Shaping a nanobody against an HNH endonuclease

A phenylalanine sits in a cysteine-rich loop near the C-terminal end of an HNH endonuclease from Bacillota. It belongs to a site made mostly of loops, with a few helical residues, which is the target here for a 118-residue nanobody. The structures and the direction of every change in binding come from computation, and none has been checked by experiment.

The target sequence, which may be one domain of the protein, is: MHDIQESIKAQRKYCEEHQDPHFAPNDGRCWSCNQNIYVPGHHVWKGKSDGRESSGITVEKAGRELVTGCPHCFRSYCD

The starting nanobody is: QVQLVESGGGLVQAGGSLRLSCAASGSTSGISLMGWYRQAPGKQRDFLAVISSRGKTYYADSVKGRFTISRDNAKNTAYLQMNSLKVEDTAVYYCAAFVDGPDQTRYWGQGTQVTVSS

Folding the sequences together gives this model.
């Protein structure tokens, strides 16, 4: 399931419980490609869309794994 | 596919030191972070430290000042230097690697036991 607000809450809870650093943008908006990481979008490579669809991060995944980068453009948030 | 192999665990007296190593193999060019976690009996796996491919480090407050993470990118290997060990540090220590990509995949090693005796 995709839900931006629930994923934001889930990732914050995950990082608090595991004491992991919170790398993901606070509102889910990727500053590199301007898409929200928590919903489906379009694959972007080197600033260009290639027309392929990309999956966003589901609420379930945001609640069980550390988010370290954008699923759409692969920008790392850890550097 | 990324495979992680930990080494350096063992038995050590309180106040002592250990150095853990984690060698990554396989498709390693996409690894954005390498890190260390631990799990004590009856507890969830806890974050200790991570290091990015550019050398930026992040530590849990509980180990800051005692543990140091480092990385050799040429060897695809991360290290955890553990000093001033306490009985409370007894746990299975796991290496993790985070791979860039659409699925945000995290790979885990098999774990290495660290036992700190008084």
């Amino acid at each position: 399931m995709h839900d931006i607000q629930e994923s934001i809450k889930a990732q914050r809870k995950y990082c608090e419980e595991h004491q992991d650093p919170h790398f993901a943008p606070n509102d889910g908006r990727c500053w590199s490609c301007n898409q929200n990481i928590y919903v489906p979008g379009h694959h972007v490579w080197k600033g260009k869309s290639d027309g392929r669809e990309s999956s966003g991060i589901t609420v379930e995944k945001a609640g069980r794994e550390l988010v370290t980068g954008c699923p759409h453009c692969f920008r790392s948030y850890c550097d | 596919q990324v495979q992680l192999v930990e080494s350096g665990g063992g038995l050590v007296q309180a106040g002592g030191s250990l150095r853990l190593s984690c060698a990554a193999s396989g498709s390693t060019s996409g690894i954005s972070l390498m890190g260390w976690y631990r799990q004590a009996p009856g507890k969830q796996r806890d974050f200790l430290a991570v290091i990015s491919s550019r050398g930026k480090t992040y530590y849990a407050d509980s180990v800051k000042g005692r543990f140091t993470i480092s990385r050799d990118n040429a060897k695809n290997t991360a290290y955890l230097q553990m000093n001033s060990l306490k009985v409370e540090d007894t746990a299975v220590y796991y290496c993790a690697a985070f791979v860039d990509g659409p699925d945000q995949t995290r790979y885990w090693g098999q774990g290495t036991q660290v036992t700190v005796s008084s």

Residues are numbered sequentially along each chain, without an antibody numbering scheme. At the outset, the nanobody's framework meets target residues E17 to P21, while CDR1 and CDR2 face target F23, C78 and D79. CDR3 runs along target L66 to G69 and reaches target Y14, K61 and the phenylalanine, F74. Every substitution is made in the nanobody, and each design is compared with the reference, the best design up to that point.

With D100->I in CDR3, predicted affinity increases. The aspartate only grazes target S76, whereas isoleucine rests against target T68, G69, F74 and S76. A branched hydrocarbon probably suits this patch because it can cover the aromatic ring without burying a charge. Although nanobody Q104 loses a hydrogen bond to target T68, this design becomes the reference.

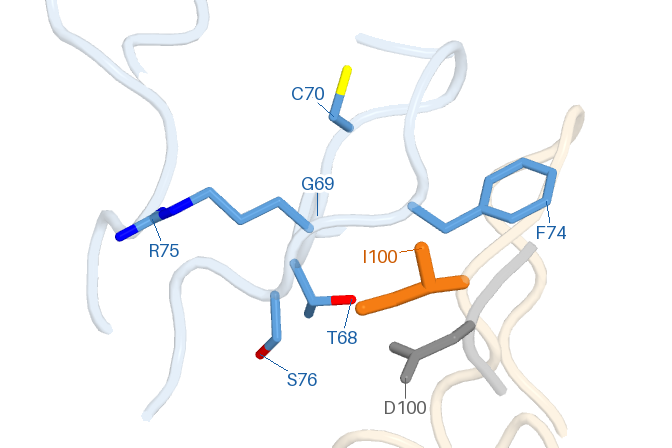
D100->I beside target T68, G69, F74 and S76, with the old side chain in gray, the new one in orange and target residues in blue. These views use one predicted model apiece and draw its polar contacts as dashes; the text follows the consensus of the predictions, so the two can differ.

D103->G weakens the modelled interaction. Both residues only brush target K61, and nanobody Y37 loses its packing against target D20. The local contacts explain little, though glycine may loosen CDR3 and removes a negative charge near the lysine.

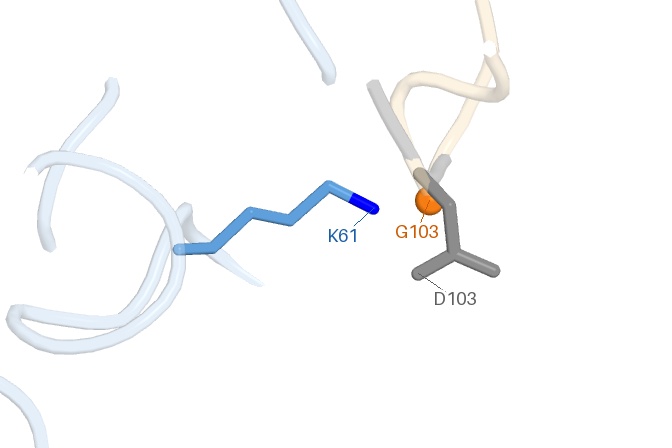
D103->G beside target K61.

For R106->F, predicted affinity decreases. The CDR3 arginine hydrogen bonds to target Y14 and lies against target E65. Phenylalanine keeps the E65 contact but has no hydrogen-bonding group, and the lost link to Y14 is a likely cost.

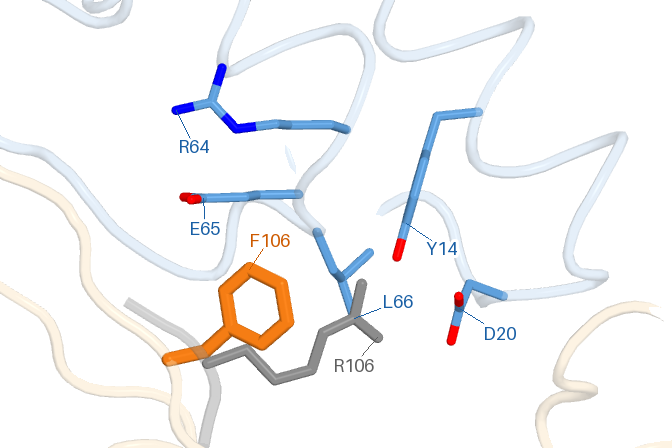
R106->F among target Y14, D20, E65 and L66.

I100->V leaves predicted affinity about the same. Valine, one carbon smaller, gives up target T68 but still reaches target G69, F74 and S76, which appears to be enough here. The reference keeps isoleucine.

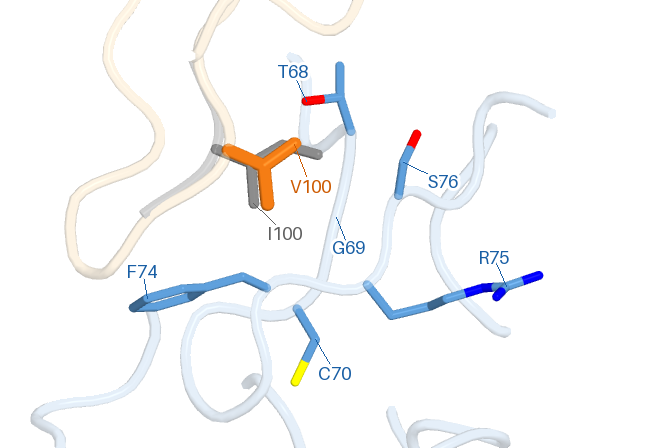
I100->V beside target T68, G69, F74 and S76.

The modelled interaction gets weaker with F98->L in CDR3. Leucine touches target L66 and T68 just as phenylalanine does, while nanobody Y58 loses contact with target P21. The broad, flat ring may fill this space better than a smaller aliphatic group.

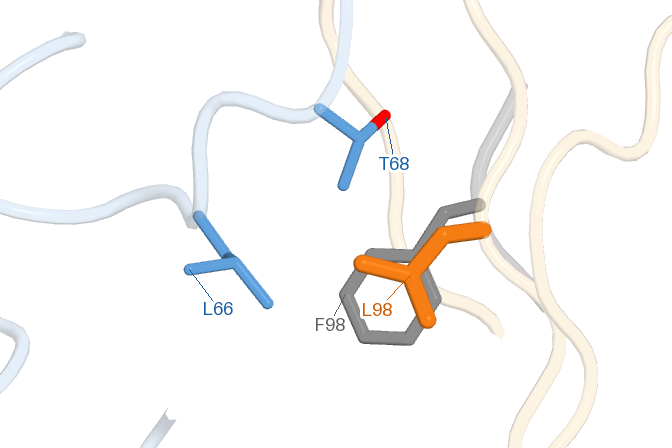
F98->L beside target L66 and T68.

Combining Y58->L + G101->I strengthens the modelled interaction. In CDR2, leucine keeps the tyrosine's contacts with target P21 and F23 but gives up a hydrogen bond to the backbone of target C78. In CDR3, isoleucine settles against target F74, which glycine scarcely reaches. Nearby, nanobody V50 gains contact with target F23, while nanobody F47 loses target Q19 and D20. Added nonpolar packing is a plausible cause, but the credit cannot be divided between the substitutions. Both enter the reference.

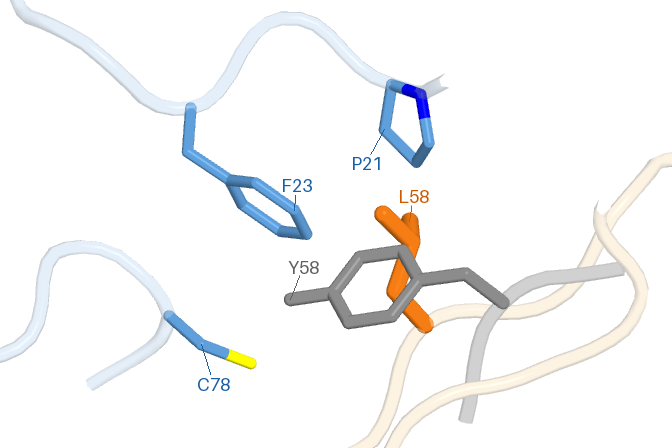
Y58->L beside target P21, F23 and C78.

F98->Y makes predicted affinity decrease sharply. The ring still meets target L66 and T68, although nanobody Q44 and S52 lose contact with target Q19 and C78, respectively. These changes do not readily explain so large an effect. The added hydroxyl may lack room or a polar partner.

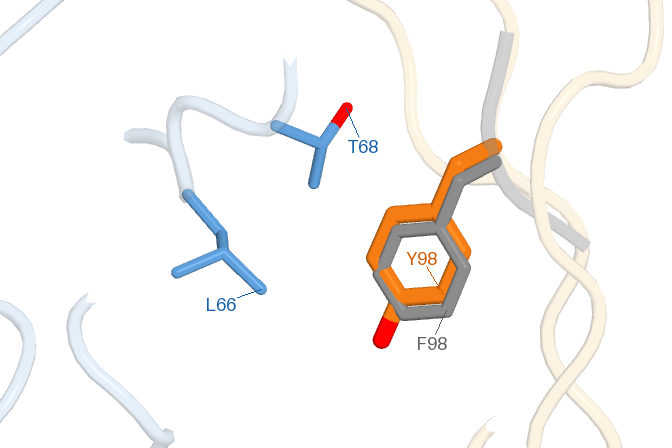
F98->Y beside target L66 and T68.

With Q104->L, the modelled interaction gets weaker. The CDR3 glutamine hydrogen bonds to the backbone of target T68 and G69. Leucine lies against target I57, K61, V67 and G69 but makes neither bond. A target loop that offers its backbone groups seems to need a polar partner more than extra hydrocarbon.

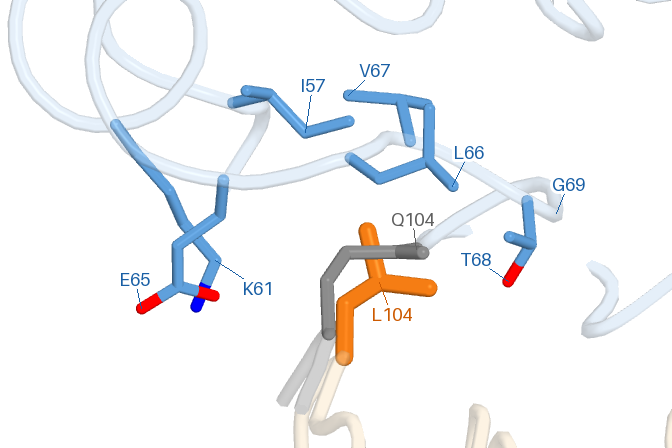
Q104->L among target I57, K61, V67, T68 and G69.

Predicted affinity increases with S32->D in CDR1. Serine makes only glancing contact with target T68 and S76, while the longer aspartate hydrogen bonds to S76. Nanobody Q104 also leaves target I57 and gains hydrogen bonds to target T68 and the backbone of target L66. These gains apparently outweigh any repulsion between the new carboxylate and nearby target D79. This design becomes the reference.

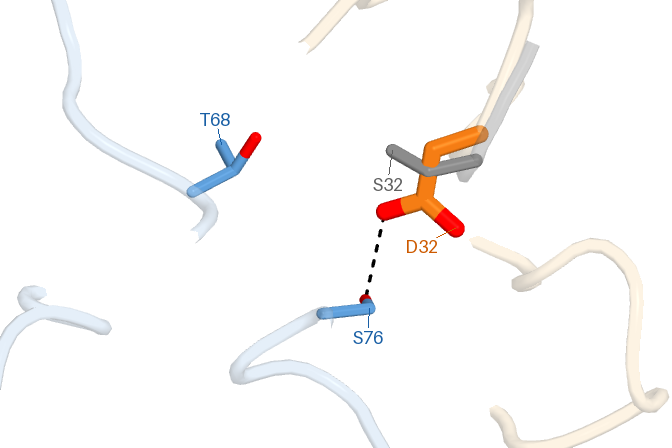
S32->D beside target T68 and S76.

The pair D32->N + R106->K greatly weakens the modelled interaction. Asparagine keeps the bond to target S76, adds bonds to target T68 and removes the like-charge pairing with target D79, all of which looks favorable. In this reference, however, R106 forms a salt bridge with target D20 and touches target L66. Lysine loses both, keeping only the bond to target Y14, and nanobody Q104 loses some of its hold on target L66 and T68. The missing guanidinium group is a reasonable suspect, but this design cannot separate the two substitutions.

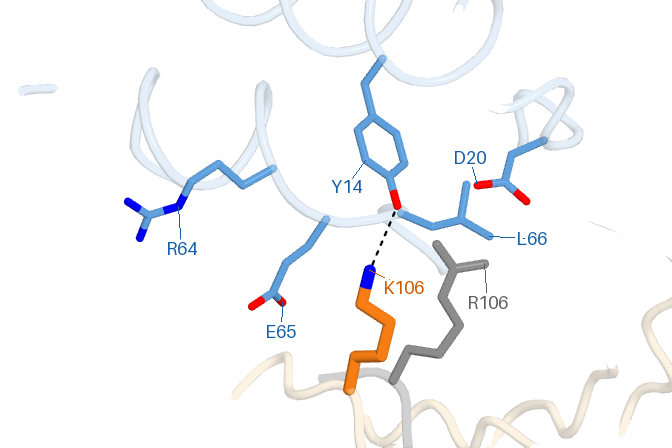
R106->K among target Y14, D20, E65 and L66.

I100->N brings a large decrease in predicted affinity. Isoleucine spans target G69, F74 and S76, whereas asparagine retains only G69. Nanobody D103 also loses the salt bridge it now makes with target K61, and nanobody Q104 loses target L66. Like the original aspartate, a polar amide seems poorly matched to the surface around F74.

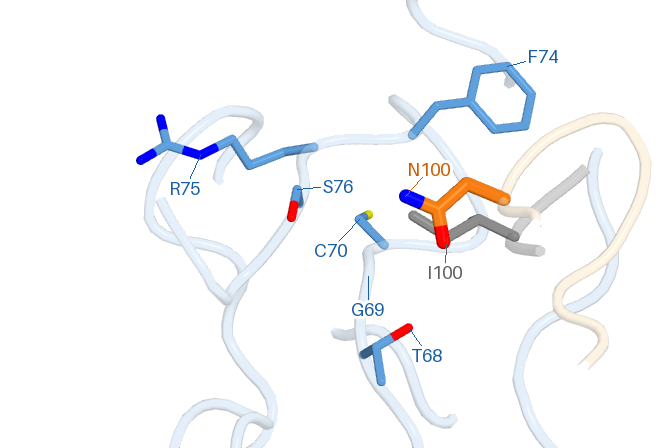
I100->N beside target G69, F74 and S76.

For L58->I + F98->I, the modelled interaction gets weaker. Position 58 keeps target F23 but loses target P21, and position 98 keeps target T68 but loses target L66. Nanobody D103 and Q104 also lose their bonds to target K61. Side chains that branch close to the backbone may reach less well here, although either substitution could be responsible.

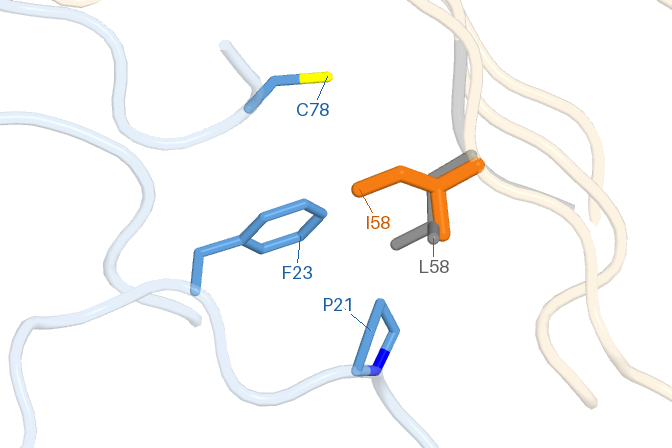
L58->I beside target P21 and F23.

D103->G, made in the current reference, decreases predicted affinity. This time the aspartate has a salt bridge with target K61 to lose, and glycine only skims target K61 and E65. Neighboring nanobody Q104 loses hydrogen bonds to target K61 and L66 as well. Together, the two glycine designs suggest that the aspartate helps position the loop besides supplying a charge.

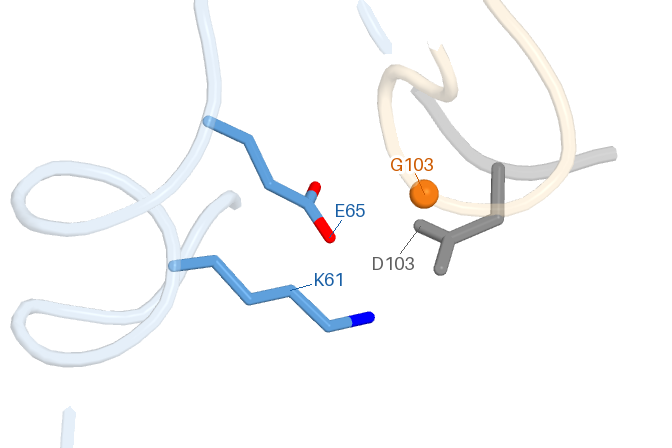
D103->G beside target K61 and E65.

With T105->D in CDR3, predicted affinity decreases. Threonine lies at the edge of target E65, and aspartate has no lasting target contact. The salt bridge from nanobody D103 to target K61 disappears, as does the packing of nanobody Q104 against target L66. Repulsion from the glutamate may disturb this part of the loop.

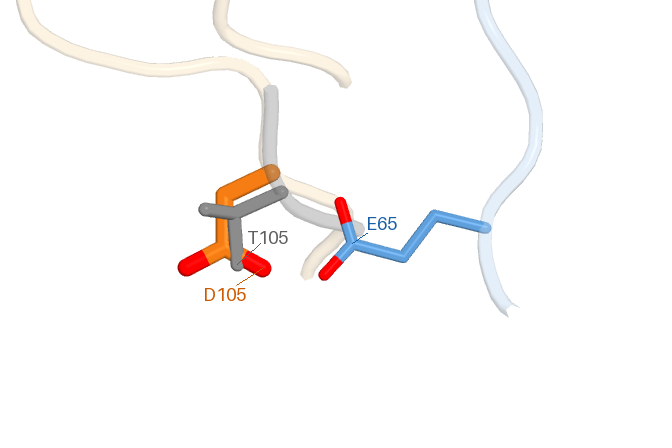
T105->D beside target E65.

I100->V, applied to the current reference, weakens the modelled interaction. Valine keeps target G69 and F74 but now falls short of target S76, which it reached when the same substitution was neutral. The value of isoleucine's extra carbon evidently depends on the surrounding residues.

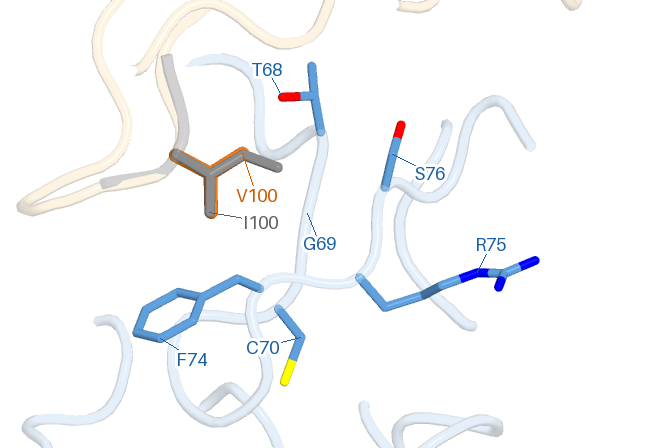
I100->V beside target G69, F74 and S76.

Predicted affinity decreases steeply with S52->I + R54->Y in CDR2. Isoleucine keeps the serine's contact with target C78 but cannot replace its hydrogen bond to target D79. Tyrosine hardly reaches D79, against which the arginine rests. The pair removes both a hydrogen bond and a positive charge beside an acidic residue, a likely reason for the decline, though their separate effects are unknown.

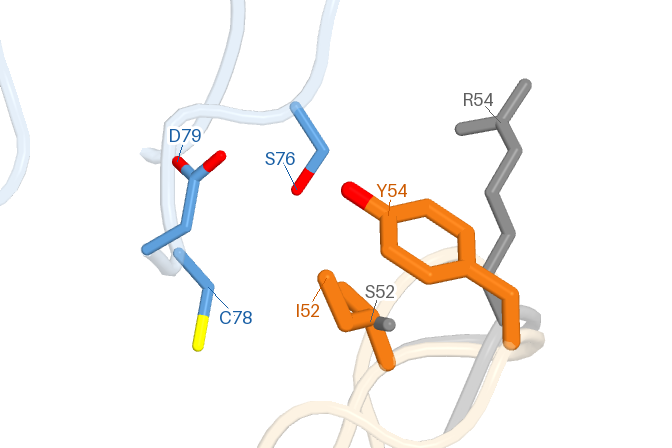
S52->I + R54->Y beside target S76, C78 and D79.

F98->Y + I101->P makes the modelled interaction much weaker. Tyrosine retains target L66 and T68, and proline touches target P71 as well as F74, but nanobody D103 and Q104 lose their bonds to target K61. Since F98->Y alone caused a large predicted loss earlier, the result says little about proline.

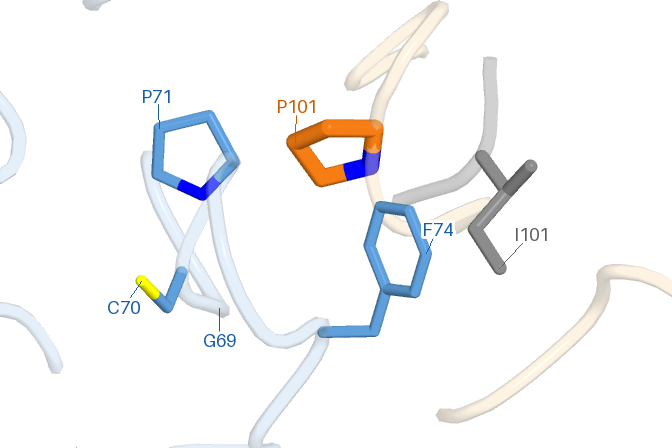
I101->P beside target P71 and F74.

With R106->Y, predicted affinity decreases greatly. Tyrosine bonds to the backbone of target R64 and lies against target E65, giving up the arginine's contacts with target Y14, D20 and L66. The salt bridge from nanobody D103 to target K61 also goes. All the replacements at position 106 are consistent with a preference for a long, cationic side chain that can donate several hydrogen bonds.

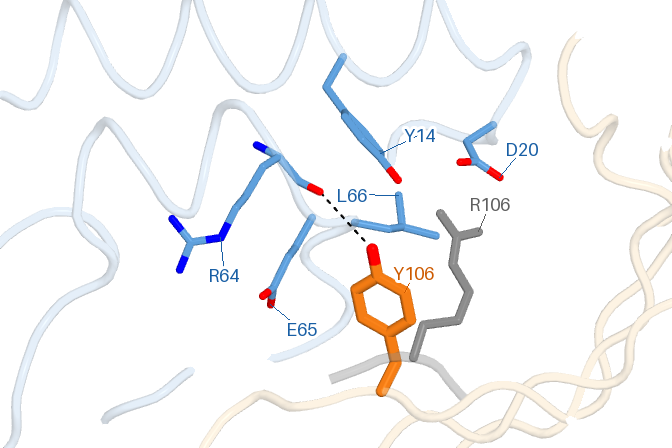
R106->Y among target Y14, D20, R64, E65 and L66.

The modelled interaction gets far weaker with L58->W. Tryptophan keeps target P21 and F23 and adds target C78, and nanobody F47 regains target Q19 and D20. However, nanobody V50 loses target F23, and nanobody S52 and R54 both lose target D79. The bulky ring seems to shift the nanobody, gaining contacts at the expense of more useful ones.

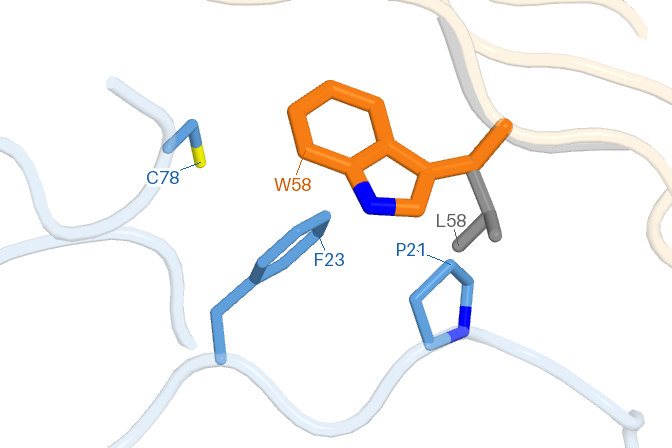
L58->W beside target P21, F23 and C78, with the old nanobody laid onto the new pose.

The best design overall carries S32->D + Y58->L + D100->I + G101->I. Its predicted affinity is far higher than that of the starting nanobody, and its interface is modelled with confidence.

Its sequence is: QVQLVESGGGLVQAGGSLRLSCAASGSTSGIDLMGWYRQAPGKQRDFLAVISSRGKTLYADSVKGRFTISRDNAKNTAYLQMNSLKVEDTAVYYCAAFVIIPDQTRYWGQGTQVTVSS

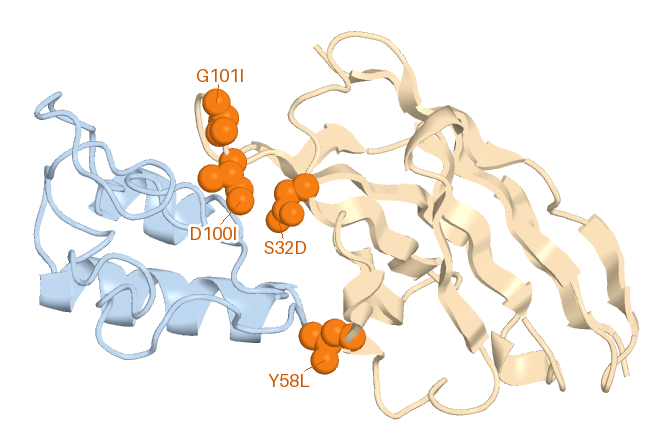
The final complex, with the target in pale blue, the nanobody in pale orange and the side chains that differ from the start as orange spheres.

For this target, the predictions favor nonpolar packing bordered by well-placed polar groups. Around target F74, they favor isoleucine at nanobody position 100, where valine is sometimes adequate and aspartate or asparagine fares poorly. Target L66 and T68 are best met by phenylalanine at nanobody position 98. Leucine at 58, against target P21 and F23, and isoleucine at 101, against target F74, are favored as a pair.

Among the polar positions, the predictions favor nanobody D32 for target S76, D103 for target K61, Q104 for the target backbone from L66 to G69, and R106 for target Y14 and D20. Nanobody S52 and R54, tested only together, are worth keeping beside target D79. The predictions argue against tryptophan at 58, tyrosine or leucine at 98, glycine at 103, an acid at 105 near target E65, and trading the hydrogen bonds of 104 or 106 for hydrophobic bulk.